Scientist: The antibody Fv covers a stretch of strands and adjoining loops on RraB, the ribonuclease E inhibitor from Chitinophaga. That surface is crowded with glutamates and aspartates, with a few leucines and tyrosines among them.

The target sequence is MTEKEVLIKKVVNEQLENIDGIISILGKKGKTEGSELLLLFYFFSSEENKLKVLENRLLNLGFTEEDLYEDEGDFSLDIEYETRFSKKSIVDIITTVSTLCVELDVEFDGWEAEV

The starting Fv is VH: EVQLQESGPSLVKPSQTLSLTCSVTGDSNTNQKQSWIRKFPGNKLEYMGYILFGGGEKYHPSLKSRISITRDTSKNQYYLQLNSVTTEDTATYYCARNKLEYWGQGTSVTVSS VL: DIVLTQSPATLSVTPGDSVSLSCRASQSRRVTYHWYQQKSHESPRLLIKYVKERESGIPSRFSGSGSGTDFTLSINSVETEDFGMYFCQQKRFSKVTFGGGTKLEIK

Folding the sequences together gives this model.
Amino acid sequence: MTEKEVLIKKVVNEQLENIDGIISILGKKGKTEGSELLLLFYFFSSEENKLKVLENRLLNLGFTEEDLYEDEGDFSLDIEYETRFSKKSIVDIITTVSTLCVELDVEFDGWEAEV
Amino acid sequence: EVQLQESGPSLVKPSQTLSLTCSVTGDSNTNQKQSWIRKFPGNKLEYMGYILFGGGEKYHPSLKSRISITRDTSKNQYYLQLNSVTTEDTATYYCARNKLEYWGQGTSVTVSS
Amino acid sequence: DIVLTQSPATLSVTPGDSVSLSCRASQSRRVTYHWYQQKSHESPRLLIKYVKERESGIPSRFSGSGSGTDFTLSINSVETEDFGMYFCQQKRFSKVTFGGGTKLEIK
């Protein structure tokens, strides 16, 4: 396993640490397999250009509502993704996002599901 | 250049359904978010909601029980339906692109007996 | 809940004056701020995005500033075409909130 592959796995594990808890909450809120689900993503970097590259990659993957802005000496990218609820769908998109963040050297600050 | 134009009735009776159409020209709707906004007498703006290219929609919580935003991508048209209107729904209604950089001209709707 | 308070509600000025319009938010985390102009019988027009970025075609006499919860739209040397309503807007993903507006009118 390459050094980059190890780092991707680490980021994926961190971002999915509470996935079963999140799935449980979504079920209690009435989400079932195939329900519409909105995922919200948070990124930052000290280098705006890295976020511009990430933004473009995510837009090409169907992400929307992007905002790239300066905050206290860093830059933030907030962006969302609409999908159909399934654990597999969430894990797949988190893995894709984590891979991009490692490739582009961008901090993946977190994500959440909105009901 | 993208252009948006609202159309629909200018007068609707209380308890009826308000139906408006937004016609878009000069742009593909691919990867676009289409929003509806209204301006009340007294110049207050309210963001009503949107529809995504993929068909997902989101609404202002105060309107969720009676609003519907839909689309016909083959006609490049977007529709607002607001049920059970009252005089408090009297406003100018606008459609707009995702980041609200382009707006239609607006259509004035009065709800009155 | 996020509340946007714009002040003053009305600002009366003479063309050539320089003015500042205020927008205050109750929260600032993970949100962006934008300014819109609406002249009489026109649709709103985006002026400033992301606090300080002028939209294409907006004259340089318009500028934005601020941080945290306090934001300002400045108009250096108001021109007669500038009279109208000014709205600040806060956005957090799909959640969009407008301020109550400031009316800029001739003195």
């Amino acid at each position: 396993m390459t050094e980059k592959e190890v780092l991707i796995k680490k980021v994926v594990n961190e971002q999915l640490e509470n996935i079963d808890g999140i799935i449980s909450i979504l079920g209690k809120k009435g989400k079932t397999e195939g329900s519409e689900l909105l995922l919200l993503f948070y990124f930052f970097s000290s280098e705006e250009n890295k976020l511009k590259v990430l933004e473009n990659r995510l837009l090409n993957l169907g992400f929307t509502e992007e905002d790239l802005y300066e905050d206290e000496g860093d830059f933030s990218l907030d962006i969302e993704y609409e999908t159909r609820f399934s654990k597999k769908s969430i894990v797949d998109i988190i893995t894709t996002v984590s891979t991009l963040c490692v490739e582009l050297d961008v901090e993946f600050d977190g994500w959440e599901a909105e009901v | 250049e993208v252009q948006l134009q609202e159309s629909g009735p200018s007068l609707v009776k209380p308890s009826q359904t308000l139906s408006l159409t937004c016609s878009v020209t000069g742009d593909s709707n691919t990867n676009q978010k289409q929003s509806w906004i209204r301006k009340f007498p007294g110049n207050k703006l309210e963001y009503m909601g949107y529809i995504l290219f993929g068909g997902g929609e989101k609404y202002h919580p105060s309107l969720k029980s009676r609003i519907s935003i839909t689309r016909d991508t083959s006609k490049n048209q977007y529709y607002l339906q607001l049920n059970s209107v009252t005089t408090e729904d009297t406003a100018t209604y606008y459609c707009a692109r995702n980041k609200l950089e382009y707006w239609g001209q607006g259509t004035s709707v009065t709800v009155s007996s | 809940d996020i509340v946007l308070t714009q002040s003053p509600a009305t600002l009366s000025v003479t063309p050539g004056d320089s003015v500042s319009l205020s927008c205050r938010a109750s929260q600032s985390r993970r949100v962006t701020y934008h300014w819109y102009q609406q002249k009489s019988h026109e649709s709103p027009r985006l002026l400033i995005k992301y606090v300080k970025e002028r939209e294409s075609g907006i004259p340089s006499r318009f500028s934005g500033s601020g941080s945290g919860t306090d934001f300002t739209l400045s108009i250096n040397s108001v021109e007669t075409e500038d009279f109208g309503m000014y709205f600040c807007q806060q956005k957090r993903f799909s959640k969009v909130t407008f301020g109550g507006g400031t009316k800029l009118e001739i003195k």

Colleague: Numbering runs sequentially along each chain, not by an antibody scheme. Every structure and binding change here is a computer prediction, not a measurement. Each candidate is built on the working design, the best so far, and its swaps stay only if it ranks higher.

Scientist: Which way does binding move with arginines in place of light Tyr50 and light Ser94?

Colleague: Sharply downward, in the prediction. Light Tyr50, in CDR-L2, hydrogen-bonds to target Asp67 and rests against Asp67 and Tyr69, while light Ser94, in CDR-L3, only grazes target Glu80. The candidate has no reliable pose. Losing the tyrosine looks costlier, but this pair cannot establish that.

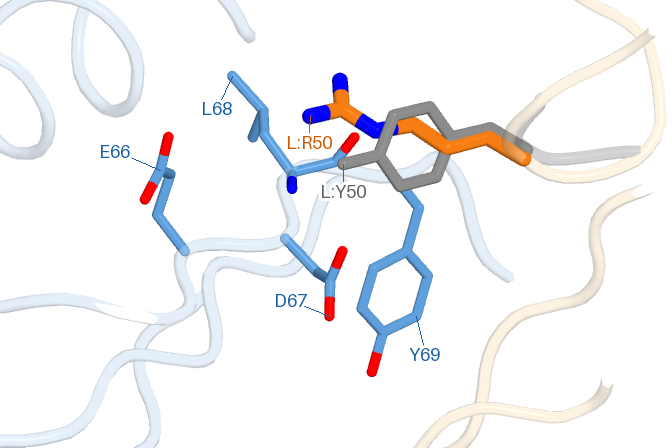
Arginine in place of light Tyr50, overlaid on the earlier pose near target Asp67 and Tyr69, with the old side chain gray, the new one orange and target residues blue. Only one of the repeated predictions is pictured each time, with dashes for its possible hydrogen bonds; the text goes by what most predictions agree on, which may be fewer bonds.

Scientist: Does binding rise with arginine in place of heavy Leu52 and isoleucine in place of light Tyr50?

Colleague: No, it is predicted to fall. Heavy Leu52, in CDR-H2, lies against target Glu82, and isoleucine cannot supply light Tyr50's hydrogen bond. No trustworthy pose emerges, so the new contacts are unknown and either swap could be responsible.

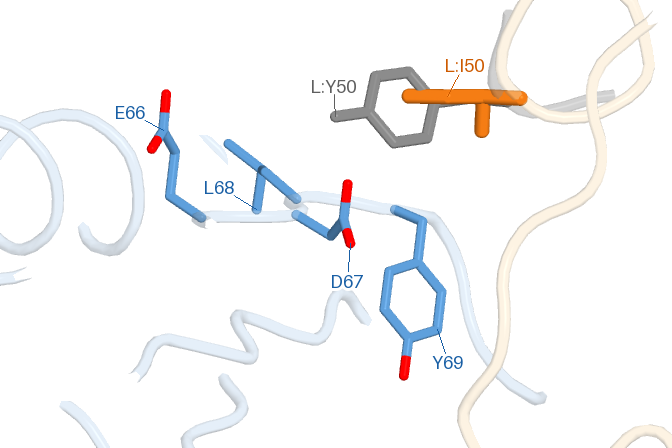
Isoleucine in place of light Tyr50, near target Asp67 and Tyr69.

Scientist: In which direction does leucine in place of heavy Asn98 push binding?

Colleague: Downward, as modelled. This CDR-H3 position goes from brushing target Glu65 to packing against it, and heavy Lys33 and Leu52 gain contacts. However, light Lys91 loses its salt bridge to Glu65, and light Arg30 its bridge to target Asp109. Those losses may outweigh a greasy contact with a charged residue.

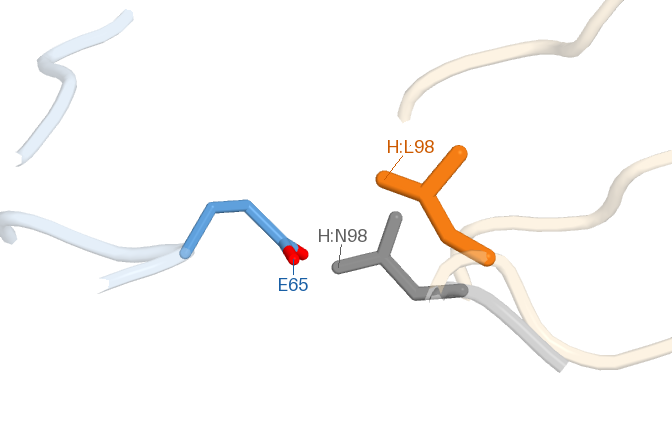
Leucine in place of heavy Asn98 beside target Glu65, with the old binder overlaid on the new pose.

Scientist: Is the candidate with isoleucine in place of heavy Leu52 a better binder than the working design?

Colleague: No, their predicted binding is on par. Both side chains lie against target Glu82, which suggests that either aliphatic shape serves. Leucine stays.

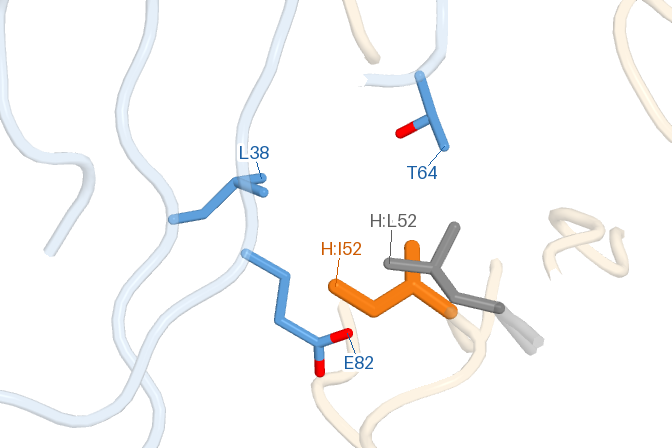
Isoleucine in place of heavy Leu52, with target Leu38, Thr64 and Glu82.

Scientist: How does arginine in place of light Tyr50, on its own, rank against the working design?

Colleague: Far below it in predicted binding. The tyrosine's contacts with target Asp67 and Tyr69 give way to no dependable pose, so this swap is damaging even without the Ser94 change. Positive charge might seem ideal near an aspartate, but this spot apparently prefers a flat ring that can also hydrogen-bond.

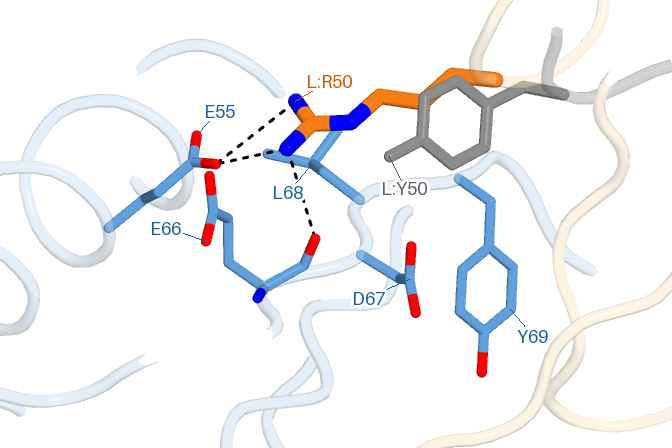
Arginine in place of light Tyr50, near target Glu66, Asp67 and Tyr69.

Scientist: Which way does binding move with isoleucine in place of light Thr32 and arginine in place of light Phe93?

Colleague: Upward, by the prediction, so both enter the working design. In CDR-L1, isoleucine keeps the threonine's packing on target Asp67 and Tyr69. In CDR-L3, phenylalanine lay across target Leu40, Tyr42 and Asp78 through Glu80, whereas arginine reaches target Glu112 and forms a salt bridge. That pairing plausibly helps, but the pose also shifts, and neither swap can be credited alone.

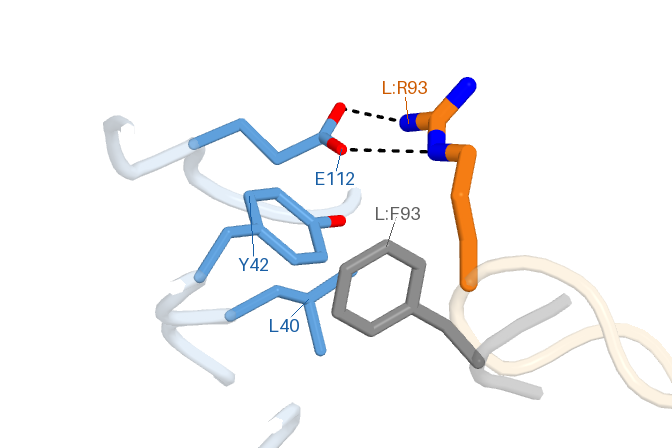
Arginine in place of light Phe93 near target Leu40, Tyr42 and Glu112, with the old binder overlaid on the new pose.

Scientist: Does binding rise with phenylalanine in place of heavy Lys99 and tyrosine in place of light Arg30?

Colleague: No, the computed binding falls steeply. Heavy Lys99, in CDR-H3, packs against target Glu65 and Glu66, holding the latter by a salt bridge and a backbone hydrogen bond. Light Arg30, in CDR-L1, bridges to target Asp78 and Asp109 and leans on Tyr42. Neutral rings cannot make those charge pairs, which may be why no convincing pose remains.

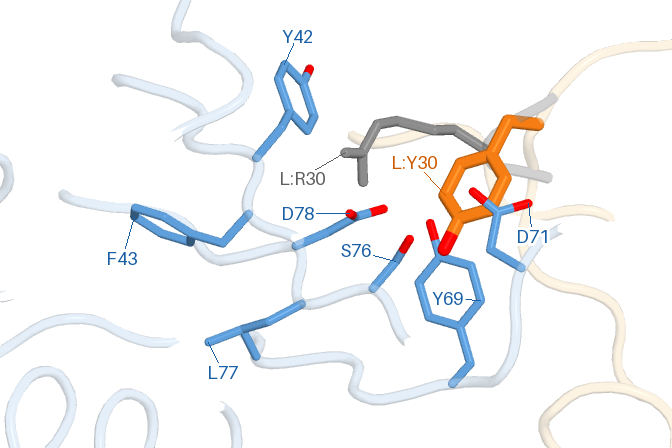
Tyrosine in place of light Arg30, overlaid on the earlier pose near target Tyr42, Asp71 and Asp78.

Scientist: Where do histidine in place of heavy Lys99 and isoleucine in place of light Tyr50 push binding?

Colleague: Far downward, in the prediction. Histidine is shorter than lysine and mostly uncharged, so probably a poor partner for target Glu66, while isoleucine removes the ring beside Asp67 and Tyr69. The pose is again uncertain, and the two effects cannot be separated.

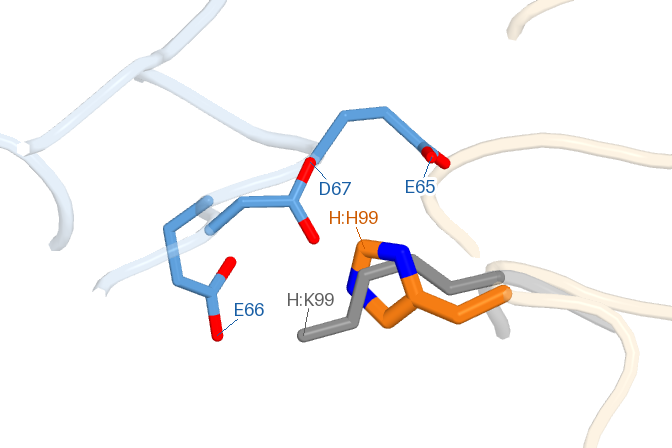
Histidine in place of heavy Lys99, overlaid on the earlier pose near target Glu65, Glu66 and Asp67.

Scientist: Is the candidate with glycine in place of light Val31 a better binder?

Colleague: Yes, it is predicted to be, and the glycine is kept. Neither residue makes a lasting contact with the target, and neighbouring light Arg30 loses its packing on target Tyr42, so the contacts don't explain the gain. Glycine may let CDR-L1 settle more comfortably.

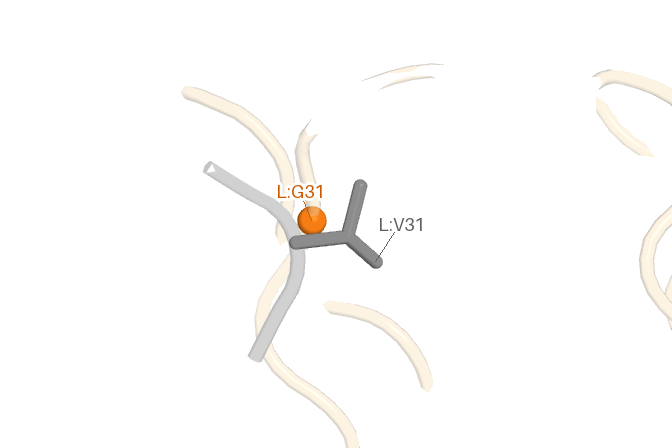
Glycine in place of light Val31, with no target residue close enough to be drawn.

Scientist: How does the candidate with arginine in place of heavy Gly56 and aspartate in place of light Arg30 rank?

Colleague: Far below the working design, as computed. Heavy Gly56, in CDR-H2, hydrogen-bonds through its backbone to target Glu82, and a large side chain could disturb that close approach. Light Arg30 now hydrogen-bonds to target Tyr69 as well as pairing with Asp78 and Asp109, which an aspartate would likely repel. With no credible pose, both explanations remain guesses.

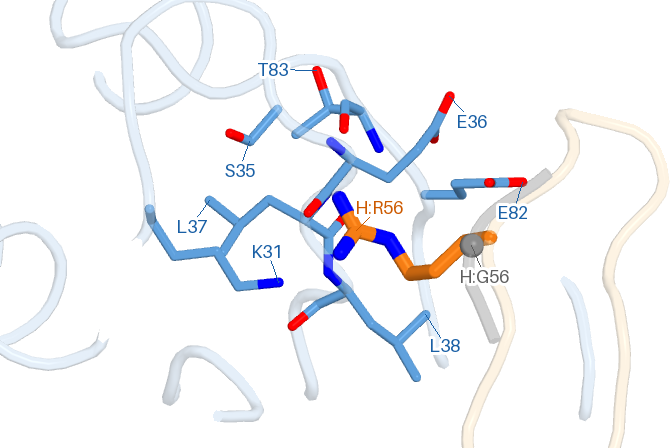
Arginine in place of heavy Gly56, overlaid on the earlier pose near target Glu36, Leu38 and Glu82.

Scientist: Which way does binding move with serine in place of heavy Leu52?

Colleague: Steeply downward, as modelled. Leucine at this stage packs against target Leu38 and Glu82, while serine scarcely reaches Glu82. Heavy Lys99 also loses its packing on target Glu65 and Glu66, despite gaining a salt bridge to Asp67. Since isoleucine was tolerated, position 52 seems to need nonpolar bulk.

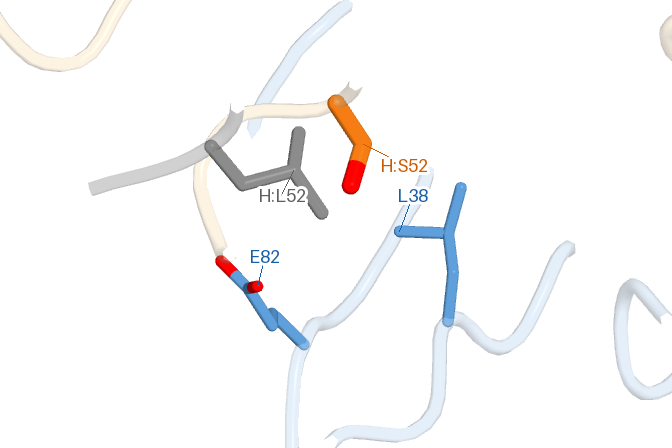
Serine in place of heavy Leu52, with target Leu38 and Glu82.

Scientist: Does binding rise with serine in place of heavy Phe53 and valine in place of light Ser94?

Colleague: Yes, it is predicted to rise, and both are carried forward. The phenylalanine hardly touched target Glu82, whereas serine hydrogen-bonds to it through both backbone and side chain. Valine trades light Ser94's hydrogen bond to target Glu114 for packing on Leu40 and Glu114. Meanwhile, the backbones of heavy Gly55 and Gly56 bond to target Glu36, with Gly55 letting go of Glu82. A hydroxyl by a carboxylate and a valine by a leucine both make sense, though their shares are unknown.

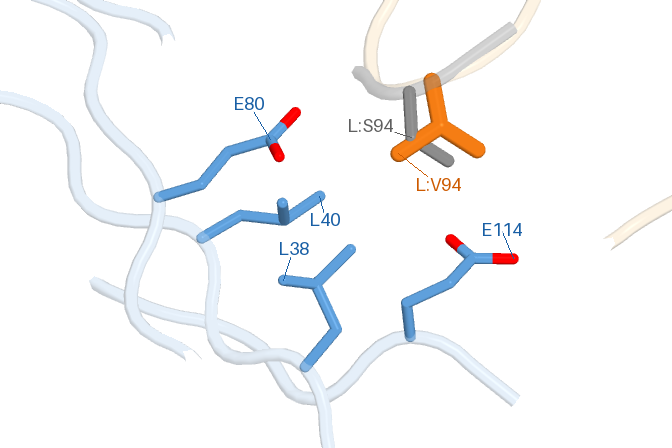
Valine in place of light Ser94, with target Leu38, Leu40, Glu80 and Glu114.

Scientist: In which direction do proline in place of heavy Ser53 and lysine in place of heavy Gly54 push binding?

Colleague: Neither; predicted binding stays put, so they are not adopted. Proline has no hydroxyl or backbone NH, and gives up the serine's bonds to target Glu82. Lysine keeps the glycine's backbone bond to Glu82 and adds packing and a bond to that residue's backbone. Light Arg30 also gains contacts with target Tyr69 and Asp78, so gains and losses may cancel.

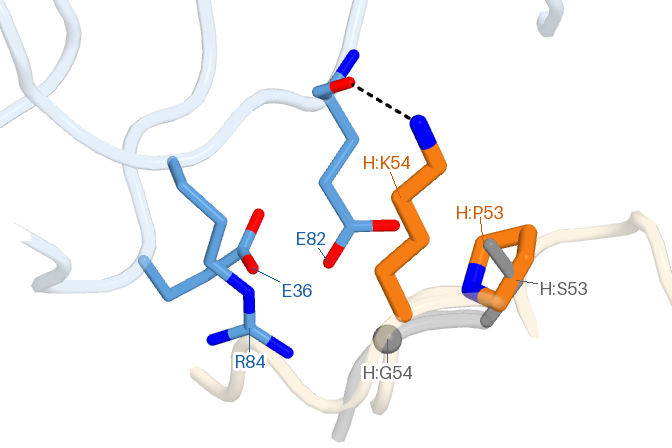
Proline in place of heavy Ser53 and lysine in place of heavy Gly54, with target Glu36, Glu82 and Arg84.

Scientist: Is the candidate with only lysine in place of heavy Gly54 a better binder?

Colleague: No, it is predicted to be poorer. Lysine retains the backbone bond to target Glu82 and packs there, but forms no salt bridge. Heavy Ser53 loses its bonds to Glu82, and light Lys91 takes over from heavy Lys33 at target Glu80. Lysine's effect seems to depend on its neighbour: beside serine it disrupts the loop's bonding, while beside proline the pair breaks even.

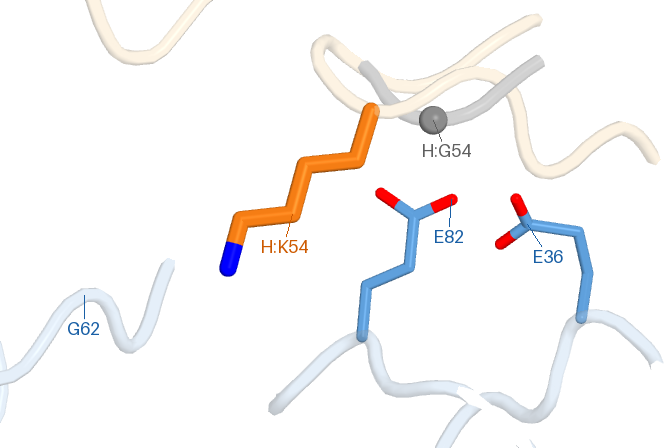
Lysine in place of heavy Gly54, with target Glu36, Gly62 and Glu82.

Scientist: How does the candidate with leucine in place of heavy Tyr50 and aspartate in place of heavy Gly55 rank?

Colleague: Far below the working design in predicted binding. This CDR-H2 tyrosine only skims target Leu38 and Glu114, and leucine makes no steady contact. Aspartate keeps the glycine's backbone bond to target Glu36, and heavy Lys33 even gains contacts with target Thr64 and Glu82, so the contacts leave the drop unexplained. Repulsion from Glu36 or lost support for the loop could contribute.

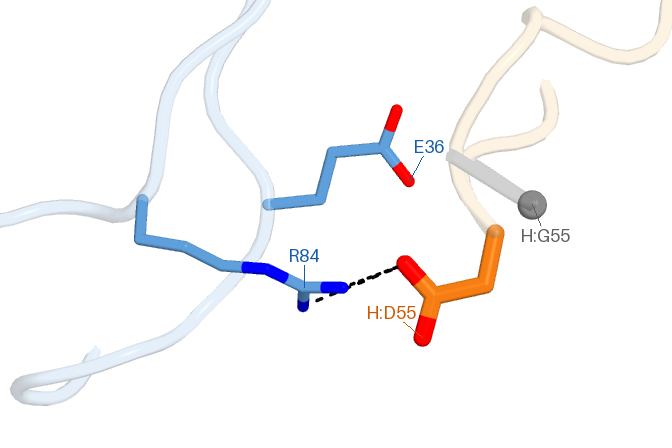
Aspartate in place of heavy Gly55, with target Glu36 and Arg84.

Scientist: Which design comes out best overall?

Colleague: The one carrying heavy Ser53 with light Gly31, Ile32, Arg93 and Val94. Its interface is confidently modelled, and its predicted binding is far better than the starting Fv's.

Its sequence is VH: EVQLQESGPSLVKPSQTLSLTCSVTGDSNTNQKQSWIRKFPGNKLEYMGYILSGGGEKYHPSLKSRISITRDTSKNQYYLQLNSVTTEDTATYYCARNKLEYWGQGTSVTVSS VL: DIVLTQSPATLSVTPGDSVSLSCRASQSRRGIYHWYQQKSHESPRLLIKYVKERESGIPSRFSGSGSGTDFTLSINSVETEDFGMYFCQQKRRVKVTFGGGTKLEIK

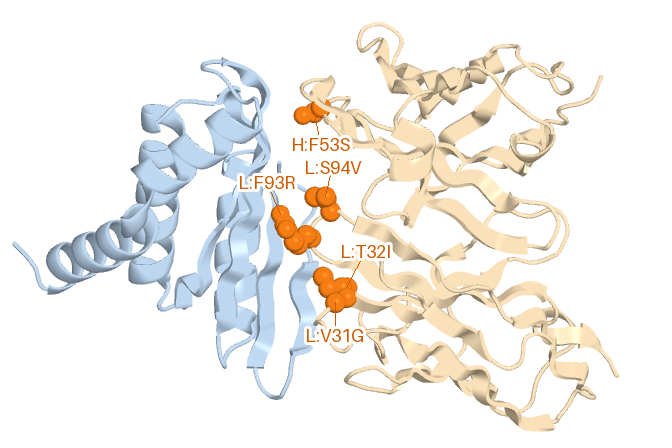
The whole final complex, with the target pale blue, the binder pale orange and side chains that differ from the start as orange spheres.

Scientist: What does this target want from a binder?

Colleague: The predictions favor positive side chains placed where they reach a carboxylate. Heavy Lys33, Lys58 and Lys99 pair with target Glu80, Glu114 and Glu66, respectively. Light Arg30, Lys52 and Lys91 pair with target Asp71, Glu70 and Asp67, and light Arg93 with Glu112 and Glu114.

They also favor uncharged packing between those pairs: light Tyr50 and Ile32 against target Asp67 and Tyr69, leucine or isoleucine at heavy 52 by target Leu38 and Glu82, and light Val94 on target Leu40. Small residues at heavy 53 to 56 appear to suit hydrogen bonding to target Glu82 and Glu36, and glycine is preferred over valine at light 31.

The single swaps argue against replacing light Tyr50 with arginine, shrinking heavy Leu52 to serine, putting leucine at heavy 98 or putting lysine beside heavy Ser53. Paired swaps suggest, less firmly, avoiding new acidic residues and the loss of heavy Lys99 or light Arg30. Even on so acidic a surface, the predictions favor positive charge only where it fits.